# Substitutions in a nanobody against a bacterial 4Fe-4S Mo/W bis-MGD-type domain-containing protein

The starting design is a nanobody (VHH) that the model cannot place reliably on its target, a bacterial 4Fe-4S Mo/W bis-MGD-type domain-containing protein, or possibly one domain of it. Every structure and verdict on binding here is computed, not measured.

Target sequence: MEKRDLTCIGCPLGCQITVTMENGEVTDVKGNTCPRGDKYAREEVTNPTRVVTSIVKVEGGNLAAVSVKTKDVIPKGKIFDILDEIKPVVVKAPVKIGDVIVPNVAGTGVDVIATKNIQAV

Starting nanobody: DVQLQESGGGLVQAGGSLRLSCAASGSVSSFNFMGWWRQAPGKEREFVARINKNGKTNLADSVKGRFTISIDSAENTLALQMNRLKPEDTAVYYCFAIGGRQYWGQGTQVTVSS

This is the structural model for those sequences.
């Protein structure tokens, strides 16, 4: 039996929630005041998500690297796989904000996109 | 500038197969990724498959086990082998290449009849 404490972000109340788990499965959720809090807590402990940011080398640009991010949230358990796919990528200038750098990164259905313009030199 | 041209689309019965090709004006081995997107009428475009310069592939869950992506370096082409086609695979298929800029083909129609 494992317990995890969370603060709900599903509504402005910010409920303090305790999730009880057995063998990776949610067996109880306490402390929520609405159904959104229950849903949030179950998802966060079983399938937490994050946005990943990193940098990618740029050849021929006014800067040697460009910042990148996942366009949307991805499963937290995929973060290392995502970073491993980004690591060997080298792009050629120019780069524009929103350019797809890695499509469908680590099988997530989410693209990695550039977040800065880089001009060619 | 890189130009991409798809071919191999057409009409096929459900359960059938098609092989799409994408000819590139630049070396296919020089891109970080090449791949395929598709767009069905009235829907947003959907990722299908990609391959990196080391030959590692990544396919959408909806096509895994049915589609295979490959590069033929000798012919300088990207291919998509589509097996066990379903009506929901009906779409315009676009080749793409990514290597600092994103390049798109003009698309080839694939229609799968029931």
């Amino acid at each position: 039996m494992e317990k995890r404490d969370l603060t709900c972000i599903g509504c402005p109340l910010g409920c303090q929630i305790t999730v009880t788990m057995e063998n990776g499965e949610v067996t109880d959720v306490k402390g929520n005041t609405c159904p959104r809090g229950d849903k949030y807590a179950r998802e966060e402990v079983t399938n937490p998500t994050r946005v990943v940011t990193s940098i990618v080398k740029v050849e021929g640009g006014n800067l040697a690297a460009v910042s990148v991010k996942t366009k949307d949230v991805i499963p937290k358990g995929k973060i290392f796989d995502i970073l491993d796919e980004i690591k060997p990528v080298v792009v050629k200038a120019p780069v524009k904000i929103g350019d797809v750098i890695v499509p469908n990164v680590a099988g997530t259905g989410v693209d990695v996109i550039a977040t800065k313009n880089i001009q060619a030199v | 500038d890189v130009q991409l041209q798809e071919s191999g689309g057409g009409l096929v019965q459900a359960g059938g197969s098609l092989r799409l090709s994408c000819a590139a004006s630049g070396s296919v081995s020089s891109f970080n990724f090449m791949g395929w997107w598709r767009q069905a009428p009235g829907k947003e475009r959907e990722f299908v498959a990609r391959i990196n310069k080391n030959g590692k592939t990544n396919l959408a869950d909806s096509v895994k086990g049915r589609f295979t992506i490959s590069i033929d370096s000798a012919e300088n082409t990207l291919a998509l082998q589509m097996n066990r086609l379903k009506p929901e695979d009906t779409a315009v298929y676009y080749c793409f290449a990514i290597g600092g800029r994103q390049y798109w083909g003009q698309g080839t129609q694939v229609t799968v009849s029931s």

Numbering runs sequentially along each chain, without an antibody scheme. Substitutions are always in the binder, and each mutant is compared with the parent sequence, the best design so far.

## 1. p.Asn58Gln and p.Gly99Pro

Problem: What happens with p.Asn58Gln in CDR2 and p.Gly99Pro in CDR3?

Solution: The mutant ranks better and becomes the parent sequence. It has a defined pose, in which Gln58 hydrogen-bonds to target Asn104 and Pro99 forms a backbone-to-backbone hydrogen bond with target Lys92. Glutamine's longer reach or proline's rigidity may help, but their effects cannot be separated.

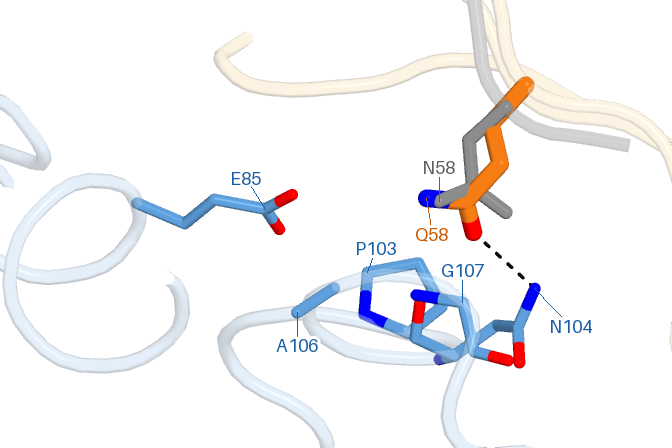
Position 58 in p.Asn58Gln, with the old side chain gray, the new one orange, and target residues including Asn104 blue. In every panel, a dashed line is a polar contact in that particular model; only those that persist from model to model count as bonds in the text.

## 2. p.Phe33Ile and p.Pro99Asp

Problem: How does p.Phe33Ile in CDR1 fare alongside p.Pro99Asp in CDR3?

Solution: Predicted affinity falls sharply, and no reliable pose remains. The parent's Phe33 rests against target Val89, Val102 and Pro103, a nonpolar patch that branched isoleucine may cover less well than a flat ring. The pairing leaves the cause uncertain.

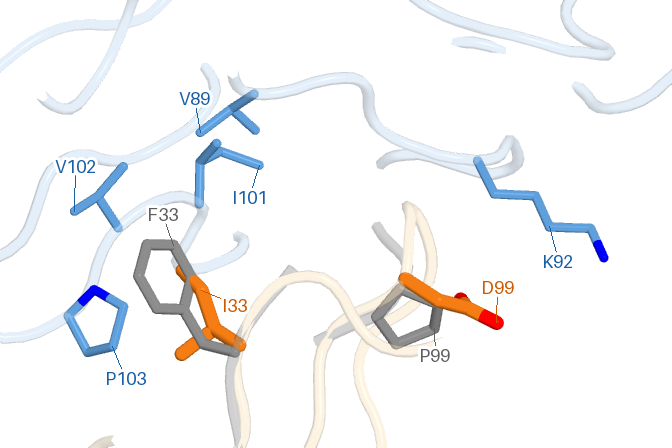
The p.Phe33Ile, p.Pro99Asp mutant laid onto the parent's pose, near target Val89, Lys92 and Pro103.

## 3. p.Arg50Lys

Problem: Does exchanging positive side chains in CDR2, with p.Arg50Lys, matter?

Solution: The modelled interface improves, and Lys50 is carried forward. Like arginine, it forms a salt bridge with Glu85 on a target helix and a hydrogen bond to the backbone of target Pro103. It gives up packing against that proline but also bonds to the backbone of target Asn104, suggesting that its compact charged tip fits better. Elsewhere, binder Phe33 gains contact with target Glu85, while binder Arg101 loses a salt bridge to target Asp99.

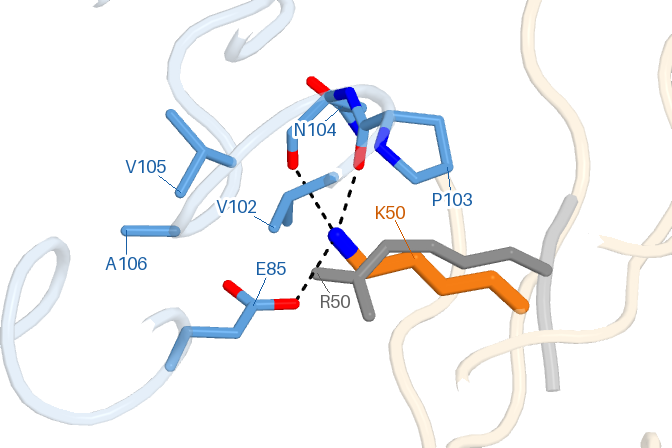
The p.Arg50Lys substitution beside target Glu85, Pro103 and Asn104.

## 4. p.Ser30Gly and p.Phe33Leu

Problem: What follows from p.Ser30Gly and p.Phe33Leu, both in CDR1?

Solution: By the model, this mutant is far less likely to bind, and its placement is uncertain. Ser30 only grazes target Lys92 in the parent, whereas Phe33 has broad contact. Losing the ring is the likelier cause, although glycine could also loosen the loop.

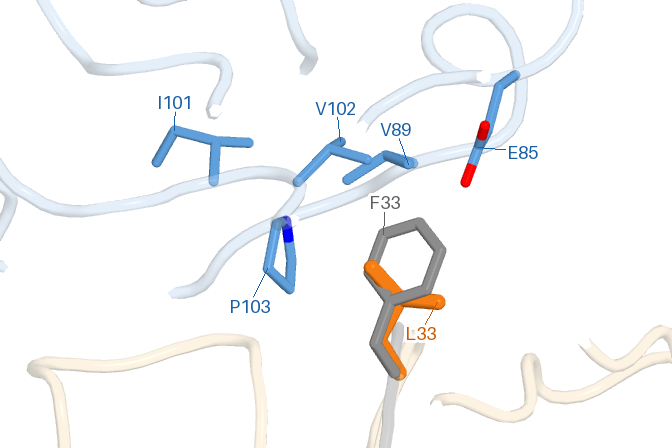
The p.Phe33Leu substitution with target Glu85, Val89, Val102 and Pro103.

## 5. p.Ser30Asp, p.Phe96Met and p.Pro99Asp

Problem: What results when p.Ser30Asp in CDR1 joins p.Phe96Met and p.Pro99Asp in CDR3?

Solution: The mutant is superior by the score, and all three substitutions enter the parent sequence. Asp30 has no lasting target contact, and Met96 takes over phenylalanine's contact with target Pro103. Binder Asp99 keeps the backbone bond to target Lys92, which therefore does not require proline.

Binder Trp37 now meets target Pro103 and binder Ile98 meets target Val100, while Gln58 loses its bond to target Asn104. Closer nonpolar packing may explain the gain, but no single substitution can be credited.

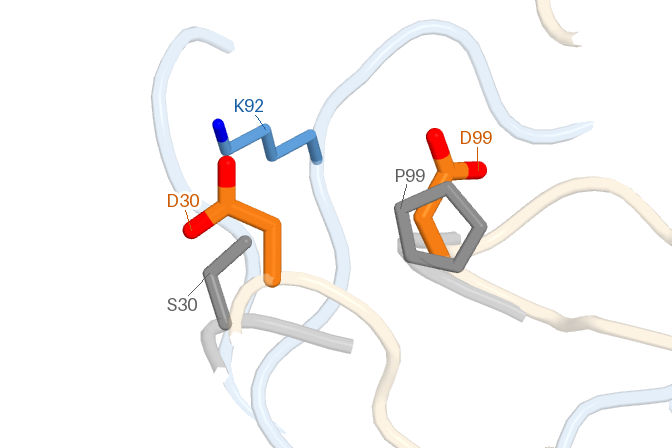
The p.Pro99Asp and p.Ser30Asp substitutions with target Lys92.

## 6. p.Asn52Asp

Problem: What does adding a negative charge to CDR2 with p.Asn52Asp do?

Solution: Predicted affinity is essentially unchanged, and the parent sequence stays. Neither residue holds a persistent target contact, so the charge probably has little to act on.

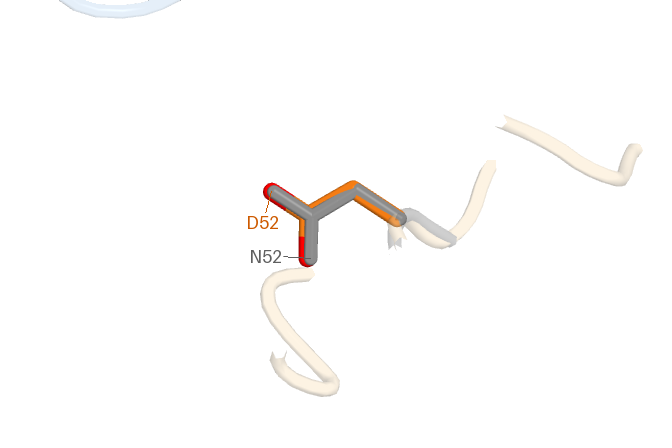
The p.Asn52Asp substitution, with no target residue near enough to draw.

## 7. p.Lys50Arg

Problem: How does p.Lys50Arg, a reversion in CDR2, compare in this background?

Solution: It ranks far worse. Arginine retains the bonds to target Glu85 and Pro103 but loses the one to the Asn104 backbone. Binder Phe33 also loses touch with target Glu85, and binder Gln58 regaining its bond to target Asn104 does not compensate. Shape evidently matters here as well as charge.

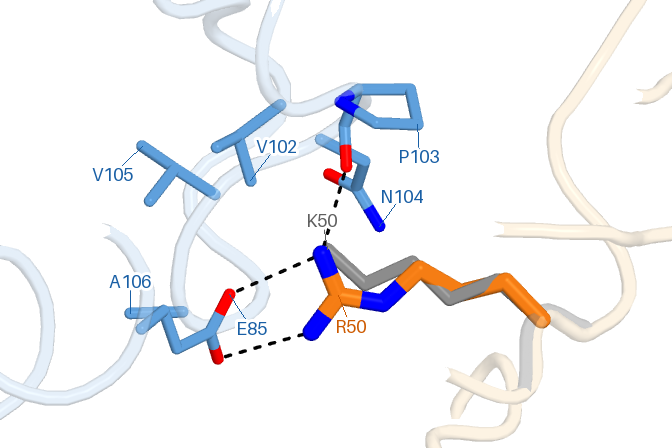
The p.Lys50Arg substitution near target Glu85, Pro103 and Asn104.

## 8. p.Asn32Tyr, p.Asn54Leu and p.Gly100Ile

Problem: What comes of p.Asn32Tyr in CDR1, p.Asn54Leu in CDR2 and p.Gly100Ile in CDR3?

Solution: The mutant is far inferior by the score and has no dependable pose. In the parent, Asn32 lies against target Val89 and bonds to the Val90 backbone, while Asn54 brushes target Pro88. Binder Gly100 skims target Val91, Asp99, Val100 and Ile101. Larger side chains could crowd these close approaches, though the responsible position is unclear.

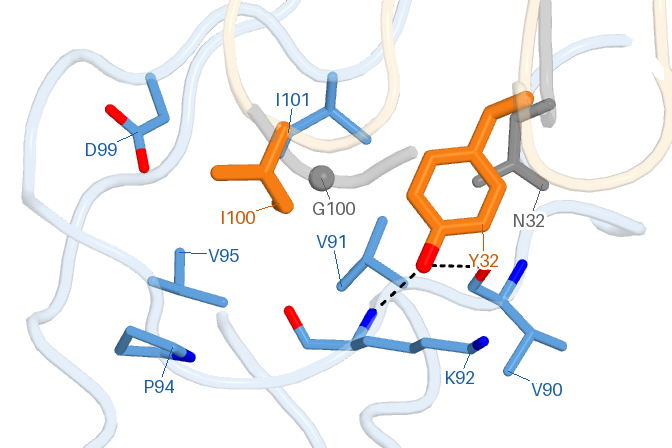
The p.Gly100Ile and p.Asn32Tyr substitutions with target Val90, Val91, Asp99 and Ile101.

## 9. p.Asn32Gly and p.Gln58Leu

Problem: How do p.Asn32Gly in CDR1 and p.Gln58Leu in CDR2 affect the prediction?

Solution: The modelled interface deteriorates. Gly32 keeps none of asparagine's steady contacts. Gln58, which in this parent hydrogen-bonds to the backbone of target Gly107, gives way to a leucine that cannot make that side-chain bond and only skims target Asn104, Ala106 and Gly107. Either substitution could be responsible.

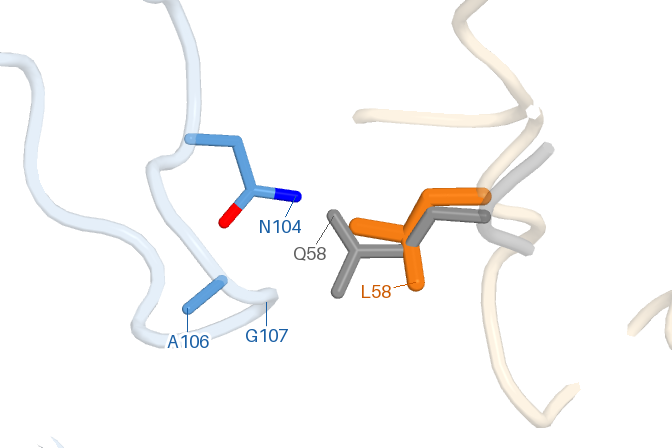
The p.Gln58Leu substitution beside target Asn104, Ala106 and Gly107.

## 10. p.Phe33Tyr and p.Gly100Leu

Problem: What is the effect of p.Phe33Tyr in CDR1 with p.Gly100Leu in CDR3?

Solution: Predicted affinity drops steeply. Tyr33 hydrogen-bonds to target Glu85 and still meets Val102 and Pro103, while Leu100 presses against target Val91, Val95 and Asp99. However, binder residues 32 and 33 both lose target Val89, and Asn32 loses its bond to target Val90. The added bulk may displace CDR1, at a cost the new contacts do not repay.

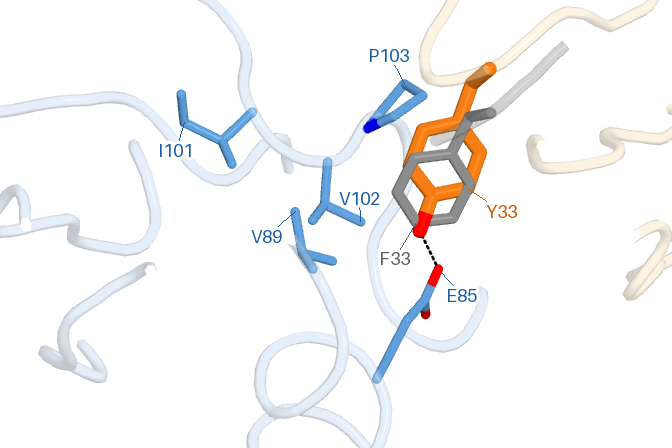
The p.Phe33Tyr substitution with target Glu85, Val89, Val102 and Pro103.

## 11. p.Asn32Tyr, p.Phe33Gly and p.Asp99Glu

Problem: Where do p.Asn32Tyr and p.Phe33Gly in CDR1, plus p.Asp99Glu in CDR3, leave the design?

Solution: It ranks far worse, and the model cannot settle on a pose. Glycine strips away the ring that covers the target's nonpolar patch, and a tyrosine next door apparently cannot replace it. Glutamate could in principle keep the backbone bond to target Lys92, but its own effect is unknown.

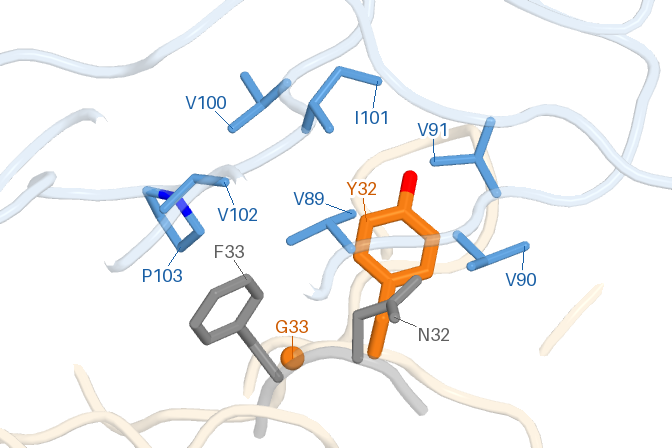
The p.Asn32Tyr and p.Phe33Gly substitutions with target Val89, Val90, Val102 and Pro103.

## 12. p.Phe33Trp, p.Ile98Val and p.Gly100His

Problem: How does p.Phe33Trp in CDR1 perform with p.Ile98Val and p.Gly100His in CDR3?

Solution: The model finds binding much less likely and offers no trustworthy placement. Tryptophan and histidine add bulk close to the target, while valine shortens a side chain that meets target Val100 and Pro103. Any of these could spoil the fit.

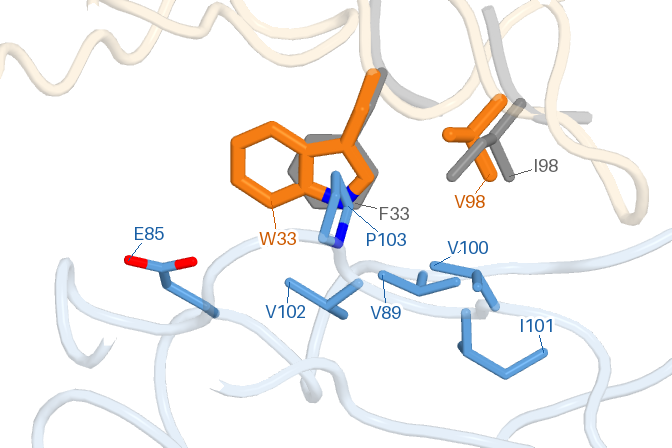
The p.Phe33Trp and p.Ile98Val substitutions with target Val89, Val100, Val102 and Pro103.

## 13. p.Phe33Lys

Problem: What does p.Phe33Lys in CDR1 do by itself?

Solution: Predicted affinity plunges, and the pose becomes unreliable. Lysine could in principle pair with target Glu85, but Phe33 otherwise faces the nonpolar Val89, Val102 and Pro103. This isolated substitution suggests that the patch needs hydrophobic cover more than a charged partner.

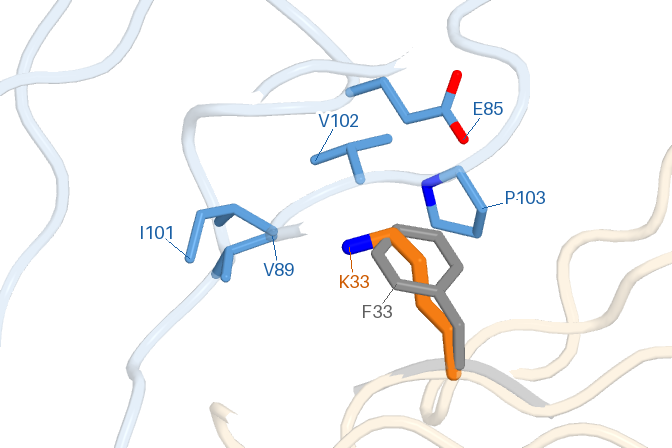
The p.Phe33Lys mutant laid onto the parent's pose, near target Glu85, Val89, Val102 and Pro103.

## 14. p.Phe33Gly and p.Ile98Met

Problem: What happens when p.Phe33Gly in CDR1 accompanies p.Ile98Met in CDR3?

Solution: The modelled interface deteriorates greatly. Gly33 has no stable contact, Met98 keeps target Pro103 but loses Val100, and binder Met96 leaves target Pro103. In CDR2, Asn52, Lys53 and Asn54 now reach target Glu85, Pro88 and the Asp84 backbone, respectively. The binder seems to shift, trading central nonpolar packing for less useful peripheral contacts.

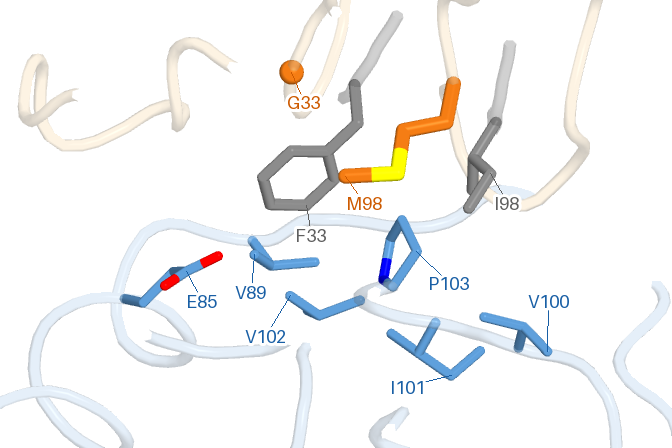
The p.Ile98Met and p.Phe33Gly substitutions with target Glu85, Val89, Val100 and Pro103.

## 15. p.Ile98Phe

Problem: How does an aromatic ring in CDR3, from p.Ile98Phe, change things?

Solution: By the score the mutant is much inferior, with no well-defined pose. Ile98 nestles against target Val100 and Pro103. Since phenylalanine is also hydrophobic, the difficulty is probably its size or shape.

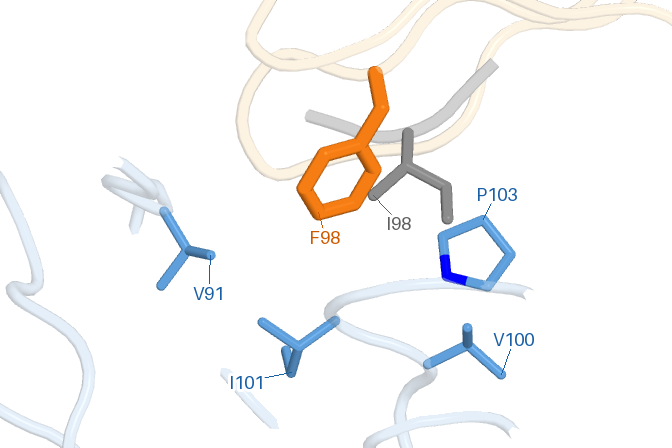
The p.Ile98Phe substitution near target Val91, Val100 and Pro103.

## 16. p.Asn32Ile

Problem: What is the result of p.Asn32Ile in CDR1?

Solution: The mutant ranks worse. Isoleucine meets target Ile101 in place of asparagine's contacts with Val89 and the Val90 backbone. Binder Asp30 gains a salt bridge to target Lys92, but binder Gln102 loses contact with target Val100. The branched side chain may be too bulky to sit well beside the target strand.

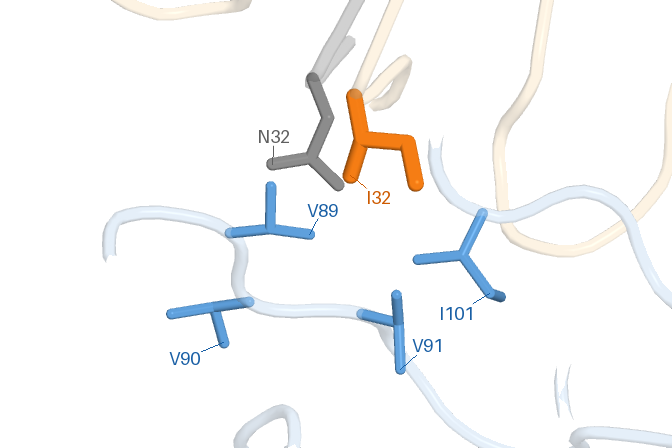
The p.Asn32Ile substitution with target Val89, Val90, Val91 and Ile101.

## 17. p.Lys50Arg and p.Gly100Leu

Problem: How does p.Lys50Arg in CDR2 combine with p.Gly100Leu in CDR3?

Solution: The mutant is far less likely to bind, by the model, and cannot be placed with confidence. Arg50 alone is already very costly in this parent, probably through its poorer fit to the target backbone. Leu100 may add crowding, but its share is unresolved.

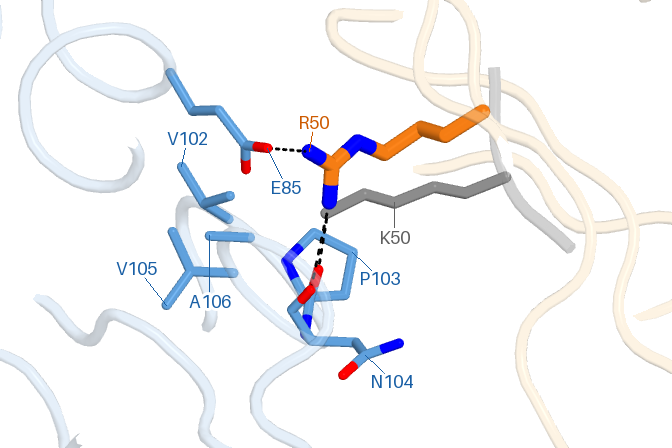
The p.Lys50Arg substitution with target Glu85, Pro103 and Asn104.

## 18. p.Asn32Ala

Problem: What does p.Asn32Ala in CDR1 do to the prediction?

Solution: Predicted affinity rises greatly, and Ala32 is kept. Alanine gives up the hydrogen bond to target Val90 and rests only lightly against Val89, Val90 and Val91. Binder Asp30 gains a salt bridge with target Lys92, while binder Phe33 loses contact with target Glu85.

That salt bridge also appears with Ile32, so the contacts do not fully explain the gain. Plausibly, a methyl group lets CDR1 settle without the bulk of isoleucine or tyrosine or the flexibility of glycine.

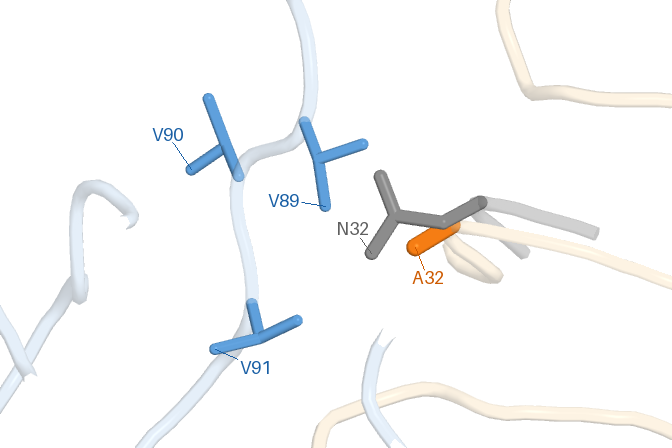
The p.Asn32Ala substitution beside target Val89, Val90 and Val91.

## What the target wants from a binder

The p.Asn32Ala mutant is the best design overall. It ranks far better than the start and has a confidently predicted interface. It carries p.Ser30Asp, p.Asn32Ala, p.Arg50Lys, p.Asn58Gln, p.Phe96Met and p.Gly99Asp.

Final nanobody: DVQLQESGGGLVQAGGSLRLSCAASGSVSDFAFMGWWRQAPGKEREFVAKINKNGKTQLADSVKGRFTISIDSAENTLALQMNRLKPEDTAVYYCMAIDGRQYWGQGTQVTVSS

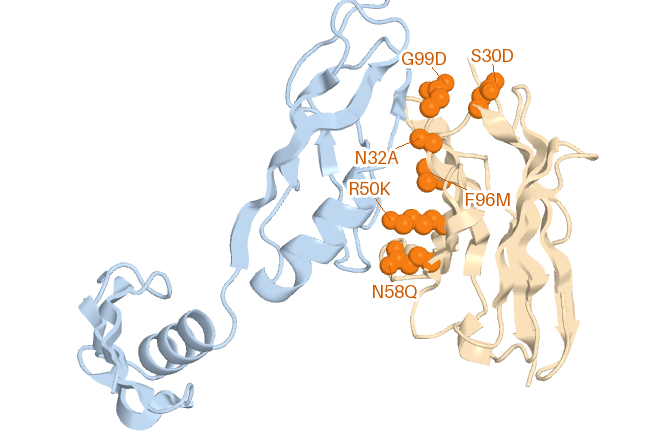
The whole final complex, with the target pale blue, the binder pale orange, and side chains that differ from the start as orange spheres.

The predictions favor closely fitted nonpolar cover around target Pro103. Binder Phe33 spans target Val89, Val102 and Pro103, with binder Trp37, Met96 and Ile98 also meeting the proline. Binder Ile98 and Gln102 lie against target Val100, and framework Phe47 against target Asn104.

Around this center, they favor lysine at binder position 50, pairing with target Glu85 and bonding to the Pro103 and Asn104 backbone. Target Lys92 takes a salt bridge from binder Asp30 and a backbone bond from binder position 99, which either proline or aspartate can supply. At binder position 32, small alanine does best.

The predictions disfavor Arg50, Phe98, Ile32 and Lys33 in the binder, each tested alone. Every mutant that replaces Phe33 or enlarges Gly100 also ranks far worse, although the evidence for keeping Gly100 comes entirely from combined substitutions.